# Editing a minibinder against a Rhodococcus anti-sigma factor antagonist

A methionine, flexible and hydrophobic, sits beside a leucine on one helix of this site. The target is an anti-sigma factor antagonist from Rhodococcus, and the binder is a 64-residue miniprotein. All structures and binding outcomes here come from computation, and none has been measured.

Target sequence: MSIDAVAAGFEVFEVTVTHVYDLTILSVSGELDLVTAPQLTESIDAVITEHTPAALIIDLTGVPFLASMGMTVLVRTCEYLGRSTRFAVVADGPRTSRPLTLMGLDDTFALYSDLGSAVAALAS

Starting binder: SWKRIQRAIGRRRKEVIRRLAAEQGEDPEEVNAELDRIEAESDDEEEIIEALNPLDRRLFALLQ

This is the structural model for those sequences.
């Protein structure tokens, strides 16, 4: 986030990429909805193309609100990766984890309540 | 594809809204009529996306 954006009072949506061996973590900050979902999609596509990770984690702990378009991105990612890349989502908030479990998406992809658990599961 | 996933998300969210609304004592016929007016299964991607926003608002109101 630039200093100018903070000074102007803008809310910033960010995707931060962390690589740990052949595991890639996309840490998402800000609301994940119709307006911001394209940026997450671009980040996922770039990671897959440029790094071909063995495992991908999308960390939503910095997301205060997960709209259905965000869920669409997560399902699309799971389908695109298939069996070639292990995939998990981290969410622990009432507006992220609860909607995901209500929608039954924890049956579609692995869902963890904290990043450490996801890393331990996918890095082994 | 995107369209298929968006439609599936829309259908599942309607099912979740029906379940939560019933648990909160809302009239199932009124809820069904409300949801039927929302075209989450259109072949037009823009219509599918527009339908998702109203369904999101409805769902999150129930989760308060």
């Amino acid at each position: 986030m630039s200093i100018d954006a903070v000074a102007a009072g803008f809310e910033v949506f960010e995707v931060t990429v962390t690589h740990v061996y052949d595991l890639t973590i996309l840490s998402v900050s800000g609301e994940l909805d119709l307006v911001t979902a394209p940026q997450l999609t671009e980040s996922i596509d770039a990671v897959i193309t440029e790094h071909t990770p063995a495992a991908l984690i999308i960390d939503l702990t910095g997301v205060p609100f997960l709209a259905s378009m965000g869920m669409t991105v997560l399902v699309r990612t799971c389908e695109y990766l298939g069996r070639s890349t292990r995939f998990a989502v981290v969410a622990d908030g009432p507006r992220t984890s609860r909607p995901l479990t209500l929608m039954g998406l924890d049956d579609t992809f692995a869902l963890y309540s904290d990043l450490g658990s996801a890393v331990a599961a996918l890095a082994s | 594809s995107w369209k298929r996933i968006q439609r599936a998300i829309g259908r599942r969210r309607k099912e979740v809204i029906r379940r939560l609304a019933a648990e909160q004592g809302e009239d199932p016929e009124e809820v069904n009529a409300e949801l039927d007016r929302i075209e989450a299964e259109s072949d037009d991607e823009e219509e599918i996306i527009e339908a998702l926003n109203p369904l999101d608002r409805r769902l999150f109101a129930l989760l308060q």

The binder's first helix runs from target Thr72 and Arg76 to that pair, Leu102 and Met103. Its third helix meets target Leu34, Phe65 and Ser68. Each round edits the reference, the best binder so far, which is initially the starting design.

## Round 1: W2Y, R12V, V16M

Problem: What do these three first-helix edits do?

Solution: Predicted affinity decreases sharply. In the reference, binder Trp2 covers target Thr41, Thr72, Val73 and Arg76, while binder Arg12 and Val16 meet target Leu102 and Met103. The variant cannot be placed reliably, so the cause is unresolved.

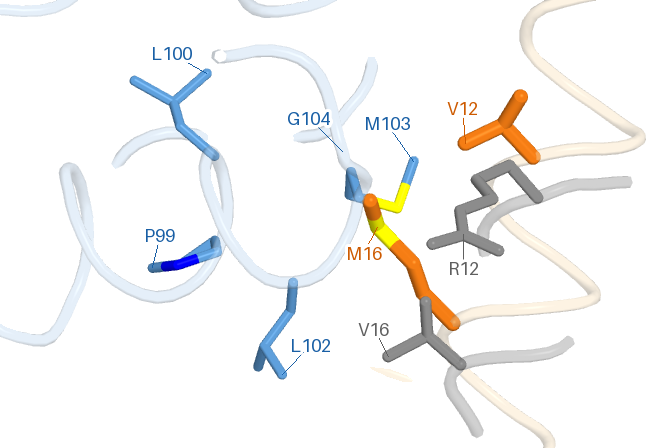
V16M and R12V overlaid on the reference pose near target Leu102 and Met103, with old side chains gray, new ones orange and target residues blue. Throughout, dashed lines are the polar contacts of just the one model drawn; the text follows the consensus of the predictions, so the two can differ.

## Round 2: R12L, L20N, F60Y

Problem: How does the binder fare with leucine, asparagine and tyrosine here?

Solution: It is a much poorer predicted binder, with no dependable pose. Binder Leu20 only grazes the target, but Phe60 rests against target Phe65, Arg95 and Pro99, where an added hydroxyl may fit badly.

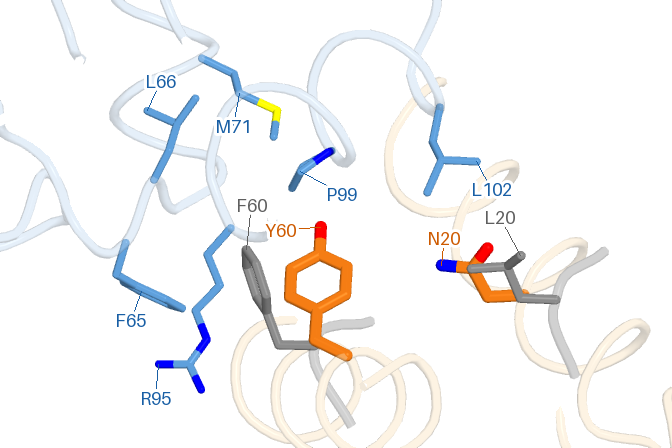
F60Y and L20N overlaid on the reference pose near target Phe65, Pro99 and Leu102.

## Round 3: R12L, L52A, F60Q

Problem: What if R12L comes with alanine and glutamine instead?

Solution: Predicted affinity is essentially unchanged, and the reference stays. Binder Leu12 touches target Met103 but lacks arginine's hydrogen bonds to the target backbone. Binder Ala52 leaves target Ser68, and binder Gln60 keeps target Phe65 and Arg95 but loses Pro99. These lost contacts appear dispensable in this combination.

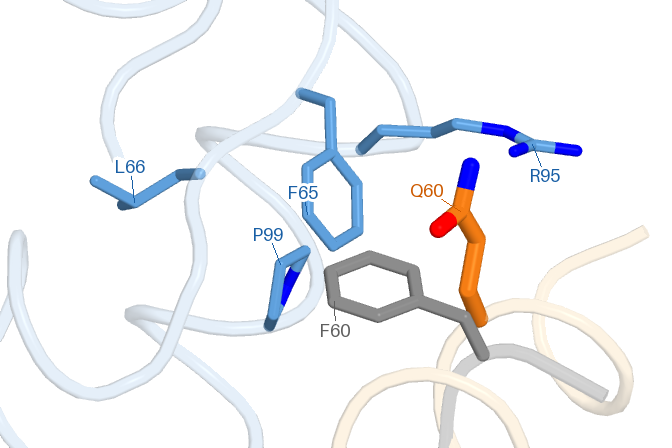
F60Q beside target Phe65, Arg95 and Pro99.

## Round 4: I9F, R12E, F60Y

Problem: What follows from two new aromatic side chains and a charge reversal?

Solution: Predicted affinity decreases steeply, and the pose is uncertain. Binder Ile9 nestles among target Ser68, Met71, Thr72 and Met103. A ring might crowd that space, though the other edits could also be responsible.

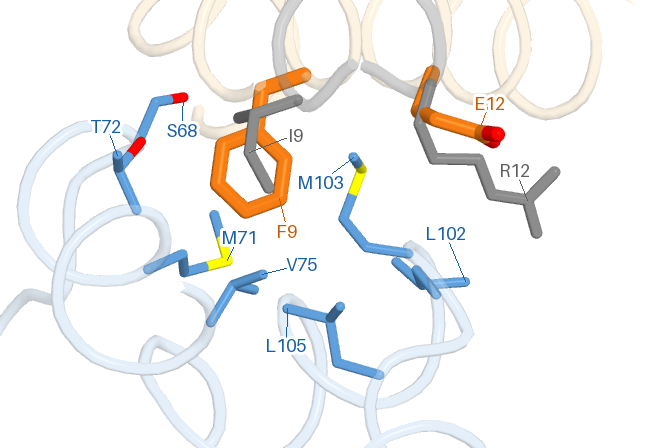
I9F and R12E near target Met71, Thr72 and Met103.

## Round 5: Q6H, R12K, L20S

Problem: How do three polar replacements compare with the reference?

Solution: They make a far poorer predicted binder. Binder His6 gains contact with target Met69 and a hydrogen bond to Thr72. However, binder Lys12 loses the backbone hydrogen bonds, and Ser20 has no steady contact. Round 3 tolerates losing those same bonds, so the contacts do not fully explain the drop.

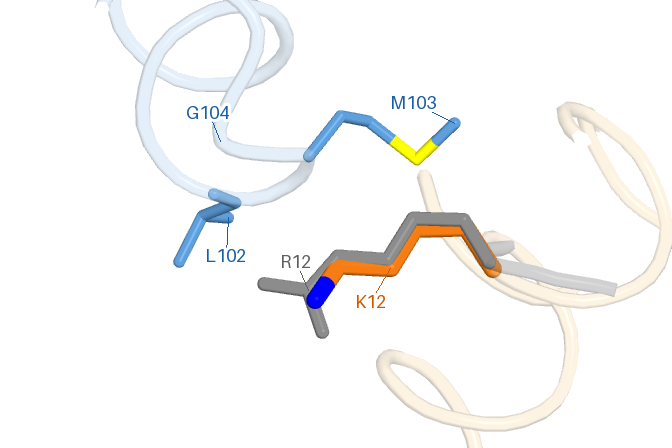
R12K beside target Leu102 and Met103.

## Round 6: I9T, L52A

Problem: What is the effect of shrinking two side chains?

Solution: A large decrease in predicted affinity results, with no reliable pose. Since round 3 accommodates L52A, suspicion falls on binder Thr9, which brings a hydroxyl toward the target's hydrophobic Met71 and Met103.

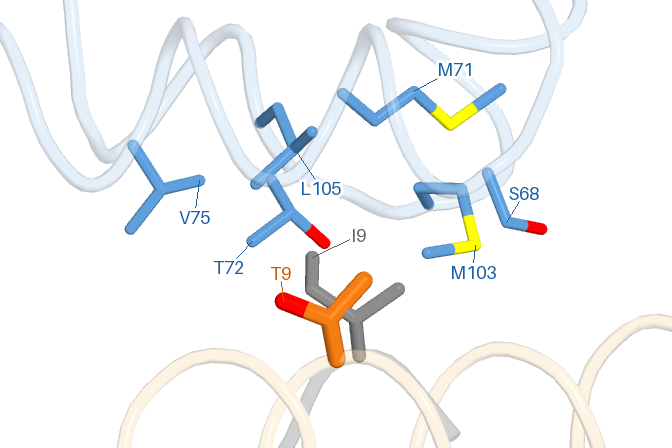
I9T near target Met71, Thr72 and Met103.

## Round 7: I5L, V16I, F60L

Problem: What happens when hydrophobic residues replace one another?

Solution: Predicted affinity decreases greatly. Binder Leu5 loses target Glu79, and binder Leu60 loses target Pro99, while binder Ile16 keeps valine's partners. Binder Leu63 also leaves target Leu102. Shape seems to matter even when the chemistry is similar.

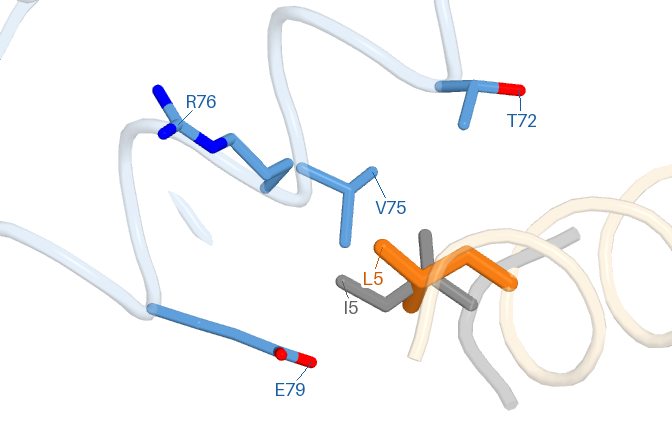
I5L beside target Thr72, Val75, Arg76 and Glu79.

## Round 8: F60L, L63Y

Problem: What comes of moving the ring along the third helix?

Solution: The variant is a poorer predicted binder. Binder Leu60 retains only target Pro99, giving up Phe65 and Arg95. Binder Tyr63 trades target Leu102 for packing and a hydrogen bond with Arg98, which apparently does not make up the loss.

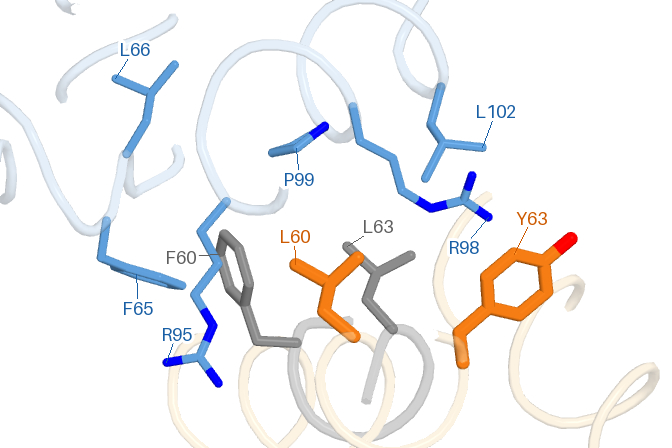
F60L and L63Y near target Phe65, Arg98, Pro99 and Leu102.

## Round 9: I5K, R12I, L20M

Problem: What does relocating a positive charge do, alongside a new methionine?

Solution: Predicted affinity decreases sharply, and no trustworthy pose emerges. Binder Lys5 would bring charge near target Val75 and Arg76, a plausible but unisolated cause.

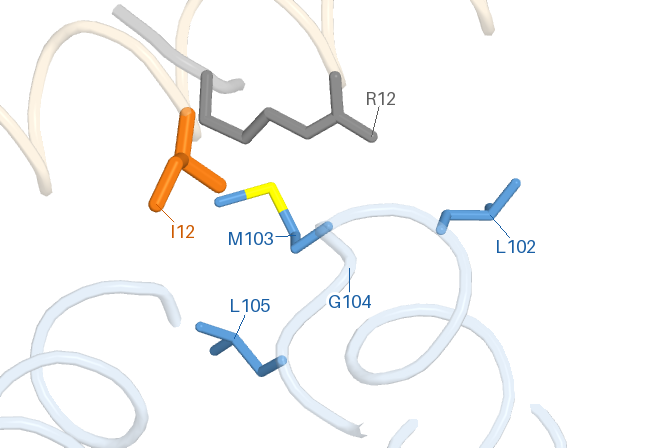
R12I overlaid on the reference pose near target Leu102 and Met103.

## Round 10: R12L, L63K

Problem: How does R12L perform with lysine at position 63?

Solution: This is a much poorer predicted binder, without a settled pose. Round 3 tolerates R12L, which points tentatively to binder Lys63, a charge replacing a hydrophobic contact with target Leu102.

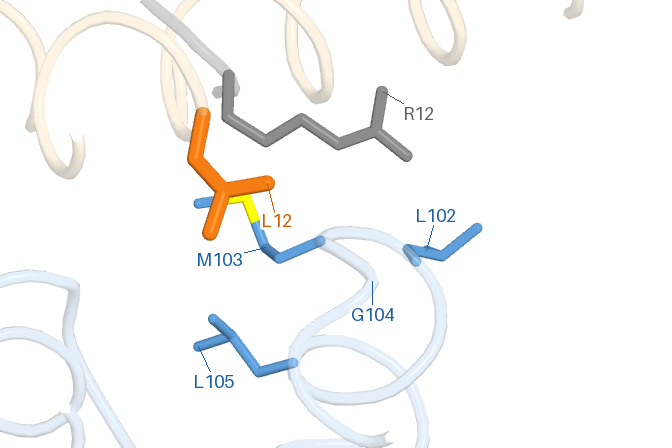
R12L overlaid on the reference pose near target Leu102 and Met103.

## Round 11: R4L, I5V

Problem: What do these neighboring edits change?

Solution: Predicted affinity decreases by a wide margin. Binder Leu4 cannot form arginine's salt bridge to target Glu79. The shorter binder Val5 keeps target Thr72 and Val75 but no longer reaches Arg76 or Glu79. Either loss could contribute.

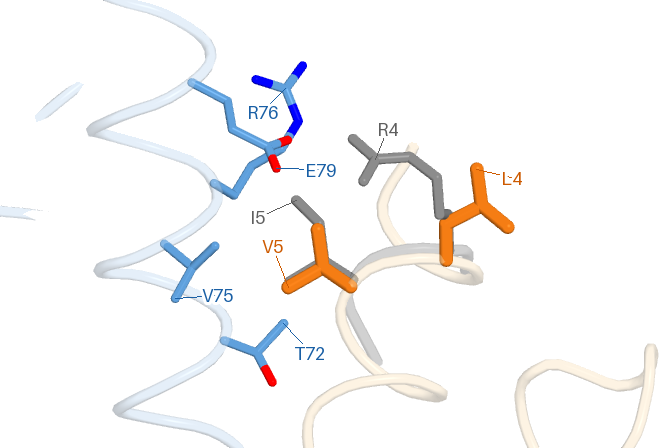
I5V and R4L beside target Val75, Arg76 and Glu79.

## Round 12: I9Y, R13S, L63Y

Problem: How does the design respond to two tyrosines and a serine?

Solution: It becomes a far poorer predicted binder, and its placement is unreliable. Binder Tyr9 may be too bulky, while Ser13 probably lacks arginine's reach to target Ser68 and Met103.

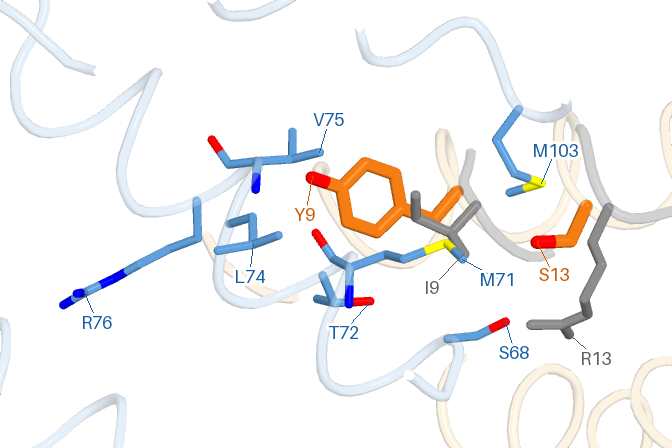
I9Y and R13S overlaid on the reference pose near target Ser68, Met71 and Met103.

## Round 13: Q6L, D56S

Problem: What results from one edit in each contacting helix?

Solution: Predicted affinity decreases steeply. Binder Leu6 adds target Met69 to its Thr72 contact, but binder Ser56 merely brushes target Phe65. Gone are Asp56's packing against target Ala67 and Ser68 and its hydrogen bonds to Ser68's backbone and side chain, likely an important anchor.

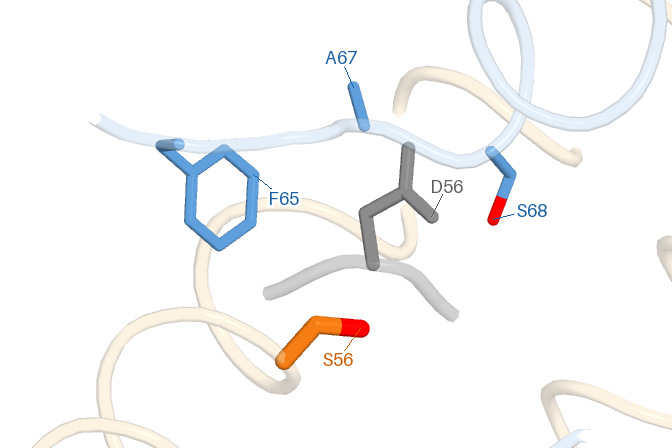
D56S near target Phe65, Ala67 and Ser68.

## Round 14: R12D, L63E

Problem: What do two acidic side chains do?

Solution: They give a much poorer predicted binder. The pose shifts: binder Asp12 keeps only packing against target Met103, and binder Glu63 touches target Pro94 instead of Leu102. Carboxylates probably suit this hydrophobic patch badly, and a new salt bridge from binder Arg57 to target Glu31 does not compensate.

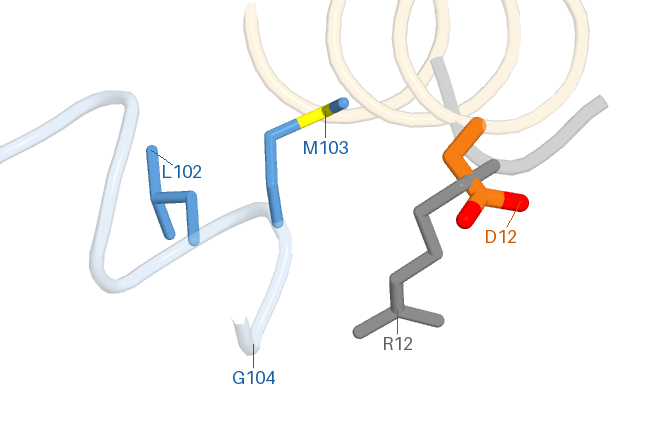
R12D beside target Leu102 and Met103.

## Round 15: I5D, I49L

Problem: What happens when two isoleucines are replaced?

Solution: Predicted affinity decreases greatly, leaving no credible pose. Binder Asp5 would face target Val75 and the like-charged Glu79, though reshaping binder residue 49 against target Leu34 might also matter.

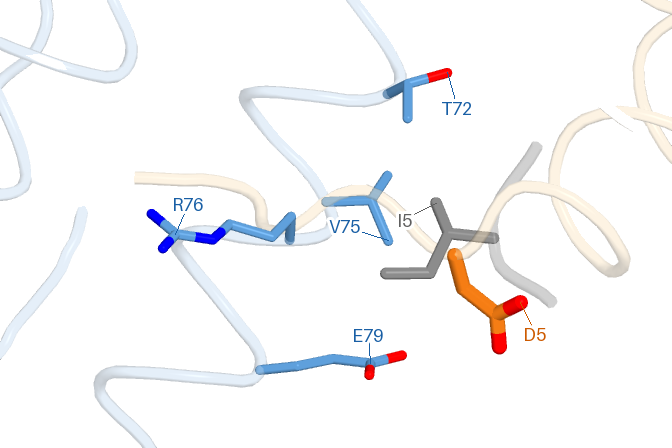
I5D overlaid on the reference pose near target Val75, Arg76 and Glu79.

## Round 16: I5T, R13L, Q24D

Problem: How do threonine, leucine and aspartate fare in the first helix?

Solution: Predicted affinity increases sharply, and all three edits enter the reference. Binder Thr5 retains target Thr72, Val75 and Arg76. Binder Leu13 gives up the hydrogen bond to target Ser68 but still meets Met103, perhaps a better partner for an uncharged side chain. Binder residue 24 has no steady contact before or after.

Binder Arg4's salt bridge disappears too, so it is evidently not essential. With contacts lost rather than gained, the improvement is not readily explained, and no single edit can be credited.

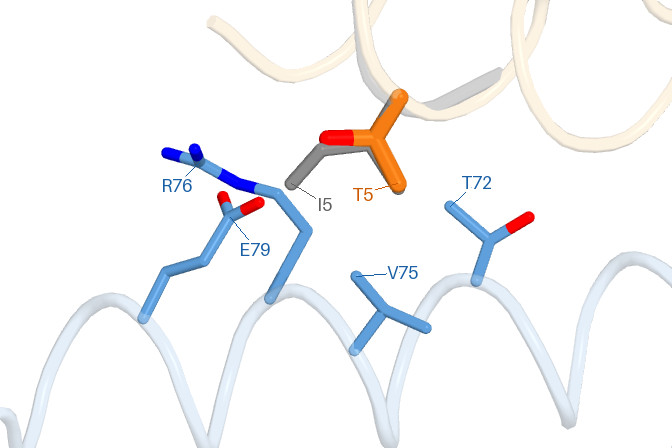
I5T beside target Thr72, Val75 and Arg76.

## Round 17: Q6L, P54E

Problem: What does Q6L do when paired with P54E?

Solution: The result is a better predicted binder, and both edits are kept. Binder Leu6 packs against target Met69 and Thr72, which glutamine only skims in the preceding reference. Binder Trp2 also gains target Met69 while leaving Val73. The hydrophobic packing may help, but so might removing a helix-disrupting proline at binder position 54, which has no steady target contact.

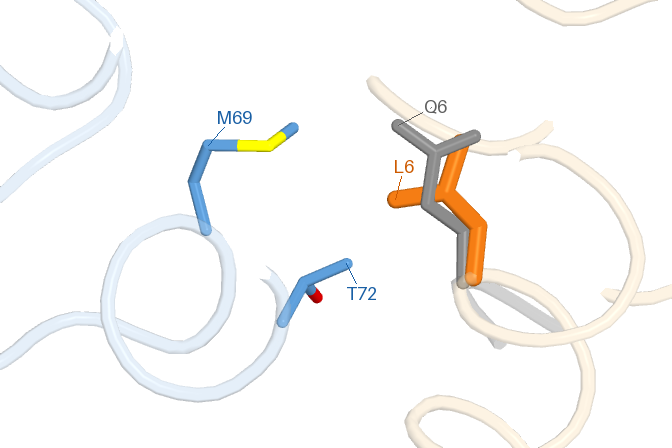
Q6L beside target Met69 and Thr72.

## Round 18: L6F, L63K

Problem: What follows from phenylalanine and lysine in place of two leucines?

Solution: Predicted affinity decreases sharply, with no reliable pose, so the reference stands. Binder Phe6 may crowd target Met69 and Thr72. Binder Lys63 would put positive charge beside target Arg98 and Leu102, echoing round 10.

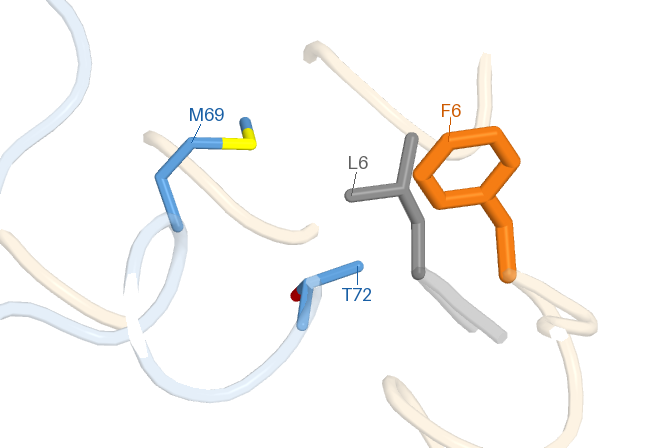
L6F overlaid on the reference pose near target Met69 and Thr72.

## The final design

The best design comes from round 17 and carries I5T, Q6L, R13L, Q24D and P54E. It is a far better predicted binder than the start, with a confidently modelled interface.

Final binder: SWKRTLRAIGRRLKEVIRRLAAEDGEDPEEVNAELDRIEAESDDEEEIIEALNELDRRLFALLQ

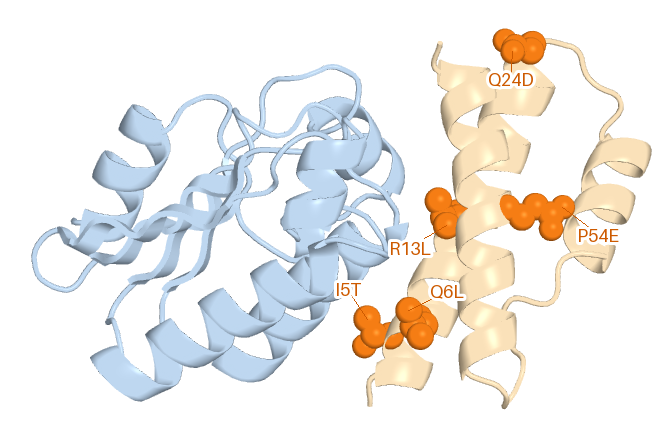
The final complex, with the target pale blue, the binder pale orange and the side chains that differ from the start as orange spheres.

## What this target wants

Every round combines edits, so these preferences are inferences. The predictions favor hydrophobic cover for target Leu102 and Met103, supplied by binder Ile9, Leu13, Val16, Leu20 and Leu63. Binder Arg12 also packs there, and Arg19 hydrogen-bonds to the backbone of target Leu102.

Around target Met69, Thr72 and Arg76, they favor a large ring at binder position 2, a small threonine at 5 and leucine at 6. In the third helix, they favor binder Asp56 hydrogen-bonding to target Ser68, Ile49 against target Leu34 and Met69, and Phe60 against target Phe65, Arg95 and Pro99, although glutamine at 60 is tolerated in one combination.

The predictions argue against charge at binder positions 5 and 63, acids at 12, rings or threonine at 9, tyrosine or leucine at 60, and serine at 56. A new hydrogen bond or salt bridge does not by itself ensure higher predicted affinity.